# Side-chain replacements in a nanobody against a Pseudonocardiaceae amidase

Target amidase: MRIAITLAAAAIALSACGMPDQDSDQGADGSPQAAPTTETTTSAPATAQTTEKPRSTPSAGTKQVRIVDFVFEPGDITVPVGTTVVWQQLDDSTHTVDFDDGEKSGDMAKGDTYRHTFDTPGKYPYLCFYHPRMTGTVTVTG

Starting nanobody: QVQLQESGGGLVQPGGSLRLSCAASGTLSVLIAAGWYRQAPGKERELVASIAIDGRTRYAESVEGRFTISRDNVKNTLYLQMNSLKPEDTAMYYCRDFTRGSWGQGTQVTVSS

Folding the sequences together gives this model.
């Protein structure tokens, strides 16, 4: 007698949170198979995220910095006060964003992001703790 | 590619000490920025100690004052001296190269009376 214990792990149903949205309108009265293609419209997900982008003014917007190939790119940036800077970690190595004033991201693995909003004008140099030749500067004007 | 080999784990009584070693080999096998992680059963892997390319170190709060990370760049080896060991330090310990992202296969540390 063999006991095949099936690992029922496959039920990680992520996503699919379709949304509380919208349906409604389809006069689908019972003939479902009209064409699945009709629904490719389900790109709806983009809808929820799209509302974010153009709503802010340029001066209070967001600036991206990539962490890639052991550099911060761009390494030196100038932004107005109120800007949120977003670092995106794209390296397999471990990196940090450590500012001279003590603000720090903590360890960042590939895929992590770190955000910081600068509310006071000034120069804010930073580096990676593990690779101190990886340096950058945020200059905040205002 | 860097190959990492940990050693030095074992069974020890509370209050005892162990020294873990992580030897790196392969092309360009210098361990410069690196760290030790541990994973206890049922827990996520956590950083225990790390050393930056310029020699600065960081430690998890739970081990500070008891553990010391160091490296020997001539032997291309990373060490973790673990003193005053507690049962809570029982875990598989892994070293990681922070330049290439490589992991070793781990060495078991068991602290038990």
């Amino acid at each position: 007698m063999r006991i095949a214990i099936t690992l029922a792990a496959a039920a990680i149903a992520l996503s699919a949170c379709g949304m509380p949205d919208q349906d409604s309108d389809q006069g689908a009265d019972g003939s479902p198979q009209a064409a699945p293609t009709t629904e490719t419209t389900t790109s709806a997900p983009a809808t929820a995220q799209t509302t974010e982008k153009p709503r802010s003014t340029p001066s209070a917007g967001t600036k991206q910095v990539r962490i890639v190939d052991f550099v911060f790119e761009p390494g030196d940036i100038t932004v107005p006060v109120g800007t949120t800077v977003v670092w995106q970690q794209l390296d397999d190595s471990t990196h940090t964003v450590d500012f001279d004033d003590g603000e720090k991201s903590g360890d960042m693995a590939k895929g992590d992001t770190y955000r910081h909003t600068f509310d006071t004008p000034g120069k804010y140099p930073y580096l990676c703790f593990y690779h101190p030749r990886m340096t950058g500067t945020v200059t905040v004007t205002g | 590619q860097v190959q990492l080999q940990e050693s030095g784990g074992g069974l020890v009584q509370p209050g005892g000490s162990l020294r873990l070693s992580c030897a790196a080999s392969g092309t360009l096998s210098v361990l410069i920025a690196a760290g030790w992680y541990r994973q206890a059963p049922g827990k996520e892997r956590e950083l225990v100690a790390s050393i930056a390319i310029d020699g600065r170190t960081r430690y998890a709060e739970s081990v500070e004052g008891r553990f010391t990370i160091s490296r020997d760049n001539v032997k291309n080896t990373l060490y973790l001296q673990m003193n005053s060991l507690k049962p809570e330090d029982t875990a598989m310990y892994y070293c990681r190269d922070f330049t290439r992202g490589s992991w070793g296969q781990g060495t078991q540390v068991t602290v038990s009376s």

The site lay in target loops, comprising F70, a largely polar set (D92, S93, T94, T96, D98, K104, D107, A109) and the ring-bearing stretch F129, Y130, H131 and P132. Numbering runs sequentially along each chain, without an antibody scheme.

All structures and changes in binding were computed, not measured. Each candidate was compared with its parent, the best design up to that point.

## F98->M

This replacement exchanged an aromatic ring in CDR3 for a flexible thioether. The starting nanobody had no reliable pose, so its contacts were unknown. In the prediction, the mutant looked like a wash. It too lacked a dependable placement and was set aside.

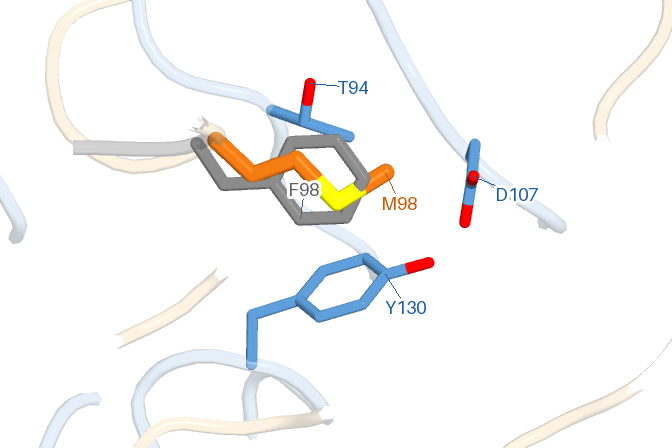
F98->M near target T94, D107 and Y130, with the old side chain gray, the new one orange and target residues blue. Each close-up shows one of several predicted models, with close polar atoms joined by dashes; a bond that most other predictions lack is treated as absent in the text.

## A52->G + R56->S

Two CDR2 side chains with unknown partners were trimmed. In predicted binding, this made the candidate inferior to the parent. No trustworthy pose emerged to explain why.

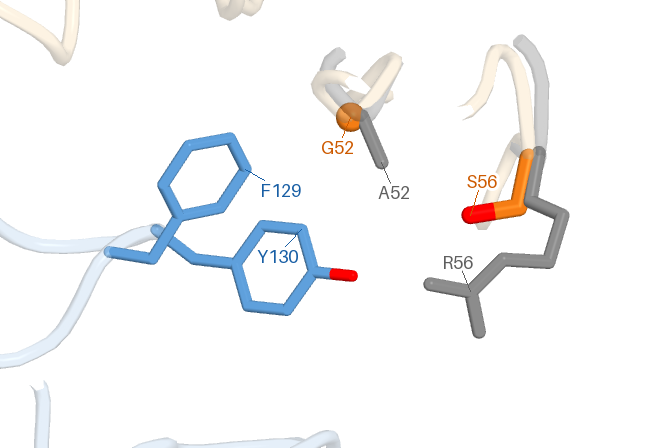
A52->G + R56->S near target F129 and Y130.

## I53->Y + R58->H

Aromatic rings replaced a branched hydrocarbon and a positive side chain in the still unplaced CDR2. The modelled binder appeared to bind less tightly. Its position remained uncertain, as did the cause.

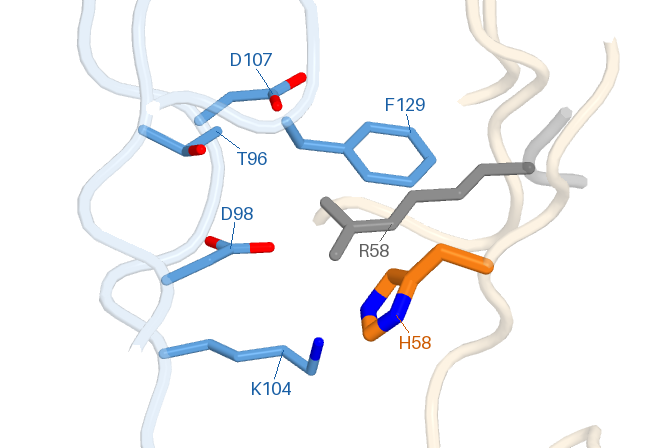
R58->H near target T96, D98, K104, D107 and F129.

## S50->K + R58->L

This pair moved a positive charge within CDR2, between positions without established contacts. Should the binder carry both, its affinity was expected to fall. Again, no reliable contacts offered a reason.

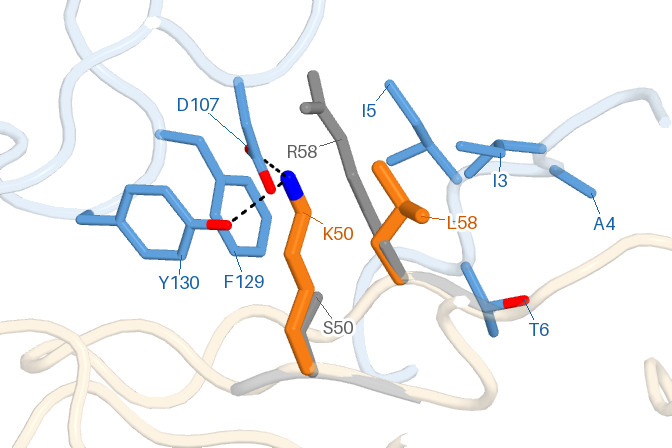
S50->K + R58->L with target residues including D107, F129 and Y130.

## S29->A + I53->S

CDR1 lost a hydroxyl and CDR2 gained one, neither at a known contact. This binder was predicted to grip the target worse. It could not be placed convincingly, and the starting sequence remained the parent.

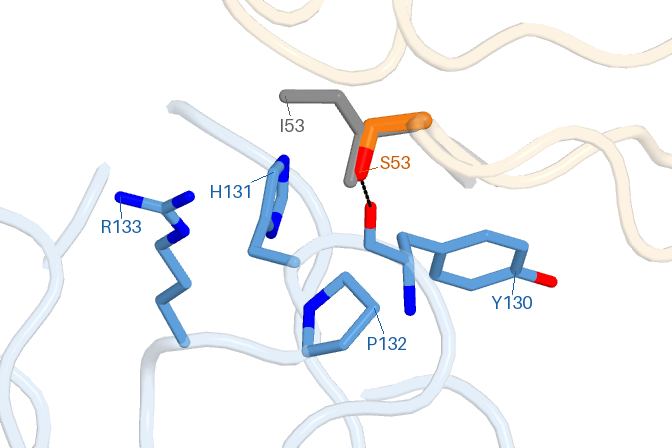
I53->S near target Y130, H131, P132 and R133.

## R56->N + F98->Q

Neutral amides replaced a CDR2 arginine and a CDR3 phenylalanine, whose partners were unknown. The mutant looked like a large improvement in computed binding and became the parent.

A credible pose now appeared, with binder N56 resting against target F129. Binder Q98 paired its backbone with that of target T94, and also packed against and hydrogen-bonded to T94 and Y130. An amide plausibly suited these hydroxyl-bearing residues better than phenylalanine or methionine, although neither replacement was tested alone.

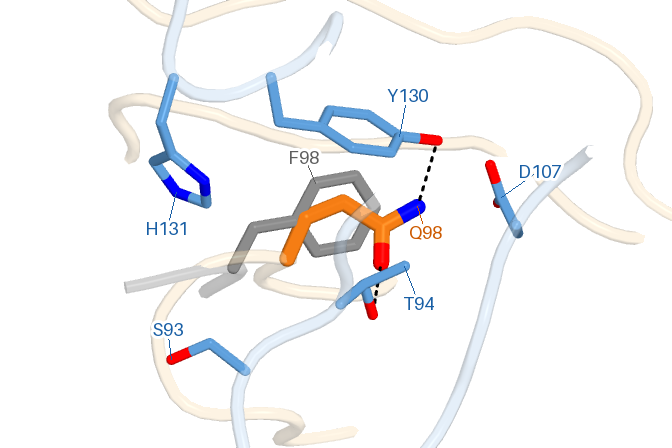
F98->Q near target S93, T94, D107, Y130 and H131.

## L28->G + I53->S

In CDR1, L28 had no lasting contact, while I53 in CDR2 touched target P132 and shared a backbone hydrogen bond with target Y130. For target binding, the prediction put this candidate on par with the parent.

In a shifted pose, S53 kept the backbone bond and traded the P132 packing for another bond to Y130's backbone. G28 stayed unengaged. Gains and losses may have cancelled, and the pair was not kept.

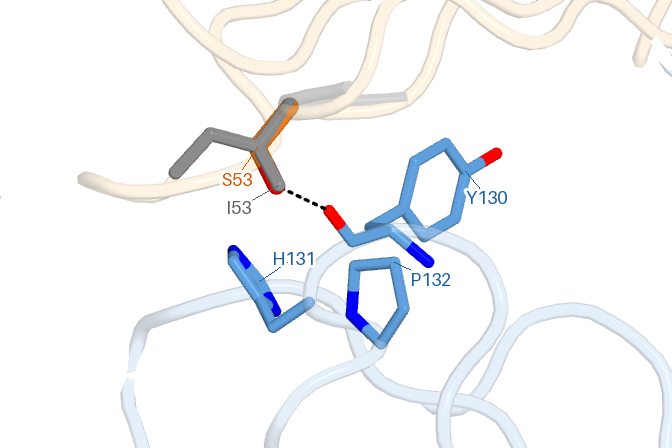
I53->S near target Y130, H131 and P132.

## A52->P + T57->S

In CDR2, A52 nestled against target F129 and Y130, while T57 only grazed F129. With these replacements, the modelled binder appeared to bind far less tightly.

It no longer had a reliable pose. Proline restricts the backbone and removes its NH, so it may have distorted the loop, though T57->S could have contributed.

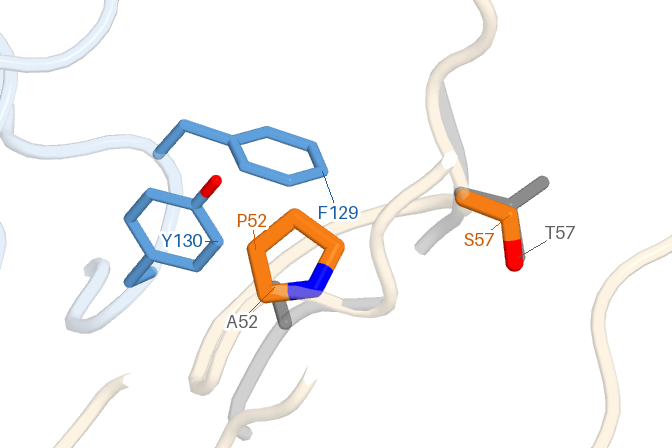
A52->P + T57->S near target F129 and Y130.

## I51->L + T99->D

I51 in CDR2 brushed target F129 and Y130. T99 in CDR3 lay against target F70 and hydrogen-bonded through its backbone to target S93. With both replacements, affinity was expected to rise, and the candidate became the parent.

The pose shifted, but L51 remained a marginal contact. D99 kept the S93 bond, lost the F70 packing and gained a hydrogen bond to target H131. Pairing a carboxylate with histidine was a plausible source of the gain, but was not isolated.

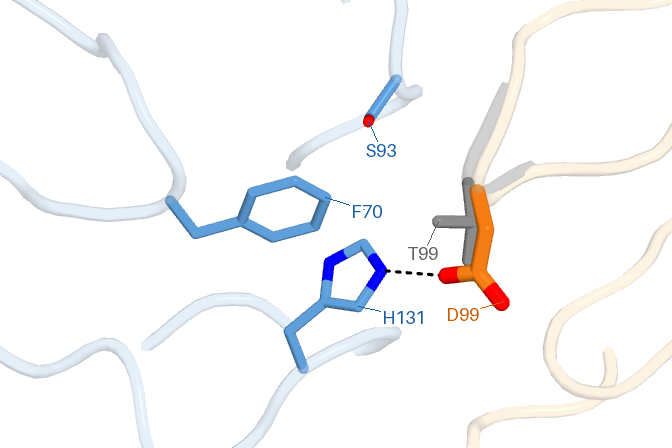
T99->D near target F70, S93 and H131.

## S50->D

S50 in CDR2 fitted against target F129 and Y130 and hydrogen-bonded to the tyrosine. With aspartate there, the binder was predicted to grip far worse.

Its placement became uncertain. A larger, charged group probably could not shed its water cheaply against two aromatic rings, and target D107 may have repelled it.

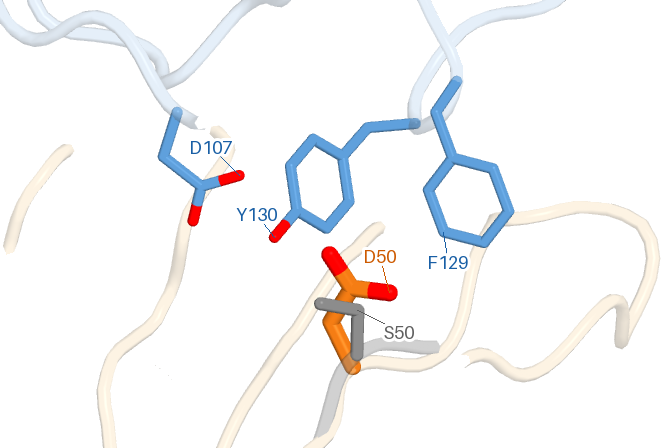
S50->D near target D107, F129 and Y130.

## I53->S

In this parent, I53 touched target H131 and P132 and bonded backbone to backbone with Y130. The single mutant looked like an improvement in predicted binding and was carried forward.

The pose moved, and S53 exchanged the packing for an additional hydrogen bond to the Y130 backbone. A polar side chain may have suited this spot beside the target's main chain. Its earlier appearances involved other parents and accompanying replacements, so context evidently mattered.

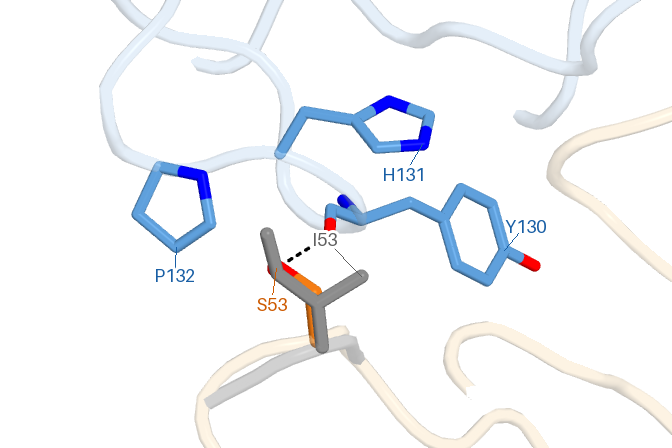
I53->S beside target Y130, H131 and P132.

## A52->Y + Q98->Y

Binder A52 sat against target F129 and Y130, and Q98 hydrogen-bonded to target T94 and Y130. In computed binding, two tyrosines made the candidate far inferior to the parent.

No dependable pose survived. Either ring could have crowded a closely fitted position, and the glutamine amide was also gone.

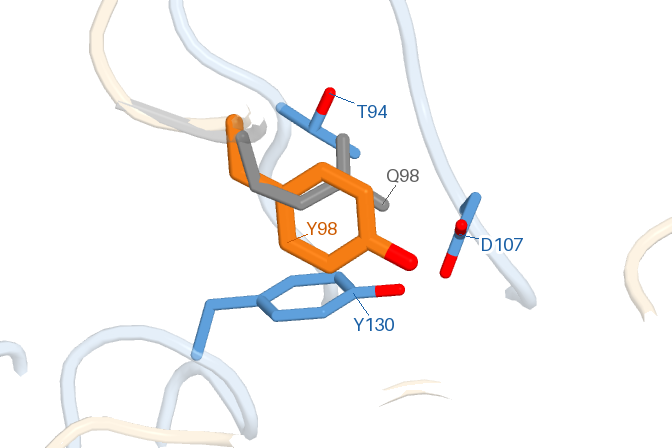
Q98->Y near target T94, D107 and Y130.

## L28->G + L31->I

Neither CDR1 leucine touched the target consistently. With both replaced, the modelled binder appeared to bind about as tightly, and the parent was retained. The pose shifted, but neither new residue found a steady partner, which probably explained the indifference.

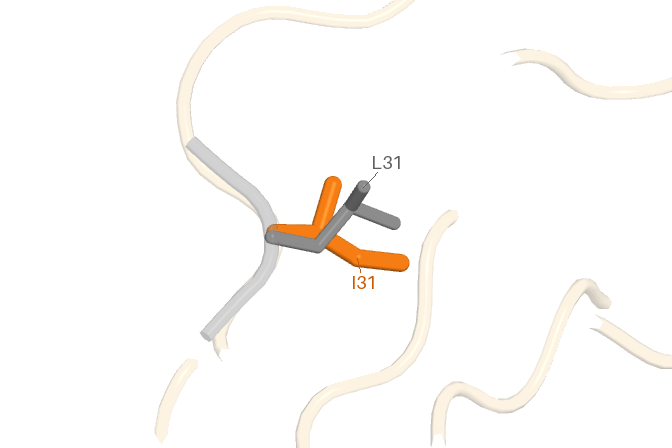
L31->I, with no target residue close enough to draw.

## L28->G

Here the unengaged binder L28 alone lost its side chain. Affinity was expected to hold steady, and the replacement was not adopted. Despite a change in pose, G28 made no lasting contact either, suggesting that this position contributed little.

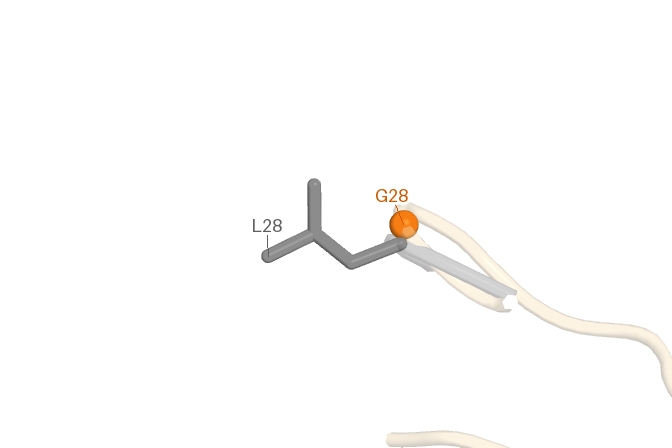
L28->G, with no target residue close enough to draw.

## S53->V + Q98->M

Binder S53 hydrogen-bonded to the backbone of target Y130, and Q98 to target T94 and Y130. With both made nonpolar, the binder was predicted to grip much worse.

Backbone pairing persisted in a shifted pose, with V53 against target H131 and M98 against T94 and Y130. The side-chain hydrogen bonds vanished, however, and binder S50 lost its packing with target F129. Hydrophobic contact apparently could not compensate, though the two effects were not separated.

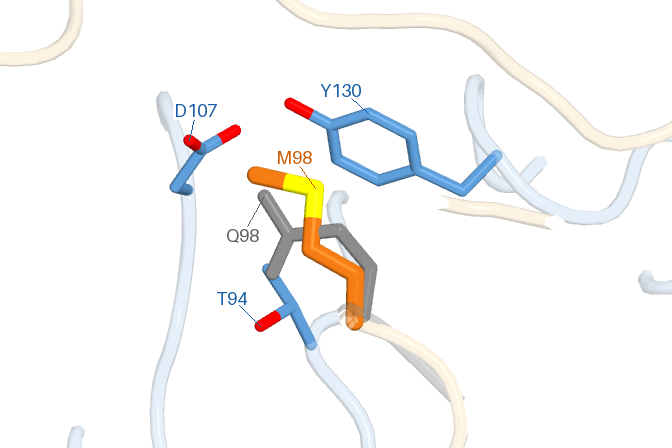
Q98->M near target T94, D107 and Y130.

## S53->M + T57->W

Bulky hydrophobic residues replaced binder S53, bonded to target Y130, and T57, which skimmed target F129. In the prediction, the mutant looked like a large step backward.

The pose shifted. M53 kept the backbone pairing and reached target H131 and P132 but lacked serine's extra bond, while W57 still scarcely met F129. Lost polarity or poorly accommodated bulk may have been responsible.

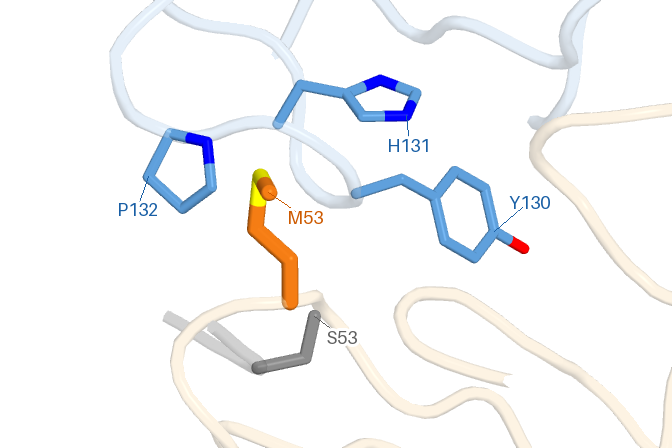
S53->M near target Y130, H131 and P132.

## Q98->N

This replacement shortened by one methylene the binder side chain that bridged target T94 and Y130. Should the binder carry it, affinity was expected to fall sharply.

In the altered pose, N98 still touched both residues and kept its T94 bonds, but lost the hydrogen bond to Y130. The amide probably needed glutamine's reach to serve both partners.

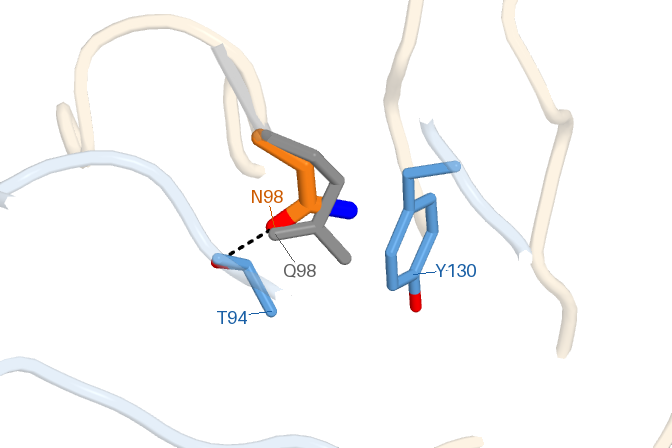
Q98->N near target T94 and Y130.

## S53->R

A long, positive side chain replaced the binder serine bonded to target Y130's backbone. This binder was predicted to grip about the same, so the parent stayed.

R53 kept the backbone pairing, lost the extra bond and leaned on target H131. As the pose shifted, binder D99 lost its bond to target S93. The contacts did not fully explain the tie, but polarity may have mattered more than size here.

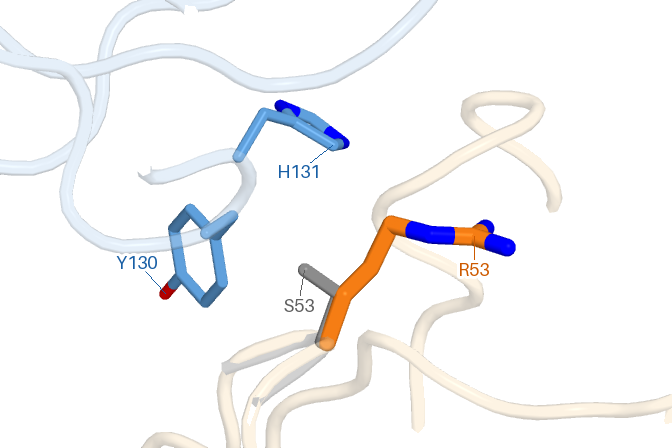
S53->R near target Y130 and H131.

## The resulting design and the target's preferences

The best design carried I51->L + I53->S + R56->N + F98->Q + T99->D. It had a confidently modelled interface and was predicted to bind far better than the start.

Final nanobody: QVQLQESGGGLVQPGGSLRLSCAASGTLSVLIAAGWYRQAPGKERELVASLASDGNTRYAESVEGRFTISRDNVKNTLYLQMNSLKPEDTAMYYCRDQDRGSWGQGTQVTVSS

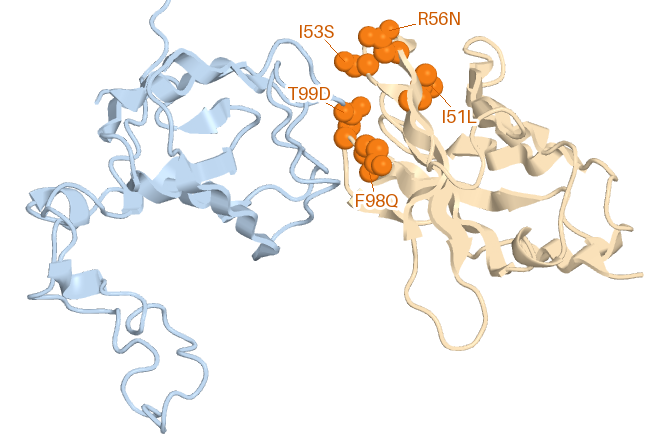
The final complex, with the target pale blue, the binder pale orange and side chains differing from the start as orange spheres.

The predictions favored small binder residues against target F129 and Y130: A33, S50 and A52, with N56 alongside. They favored glutamine at binder position 98, long enough to hydrogen-bond to both target T94 and Y130, and a polar residue, serine or arginine, at 53. Aspartate at 99, bonded to target H131, was favored together with L51.

Unchanged binder residues completed the modelled interface. R58 formed a salt bridge with target D98 despite the like charge of nearby target K104. Y37 and R96 hydrogen-bonded to target D107 and T94 respectively, and D54 rested on target P132.

The predictions disfavored aspartate at binder position 50 and a shorter amide at 98. They also disfavored, on evidence from paired replacements only, proline or tyrosine at 52, valine or methionine at 53, and methionine or tyrosine at 98. The replacements at 28 and 31 offered no predicted gain.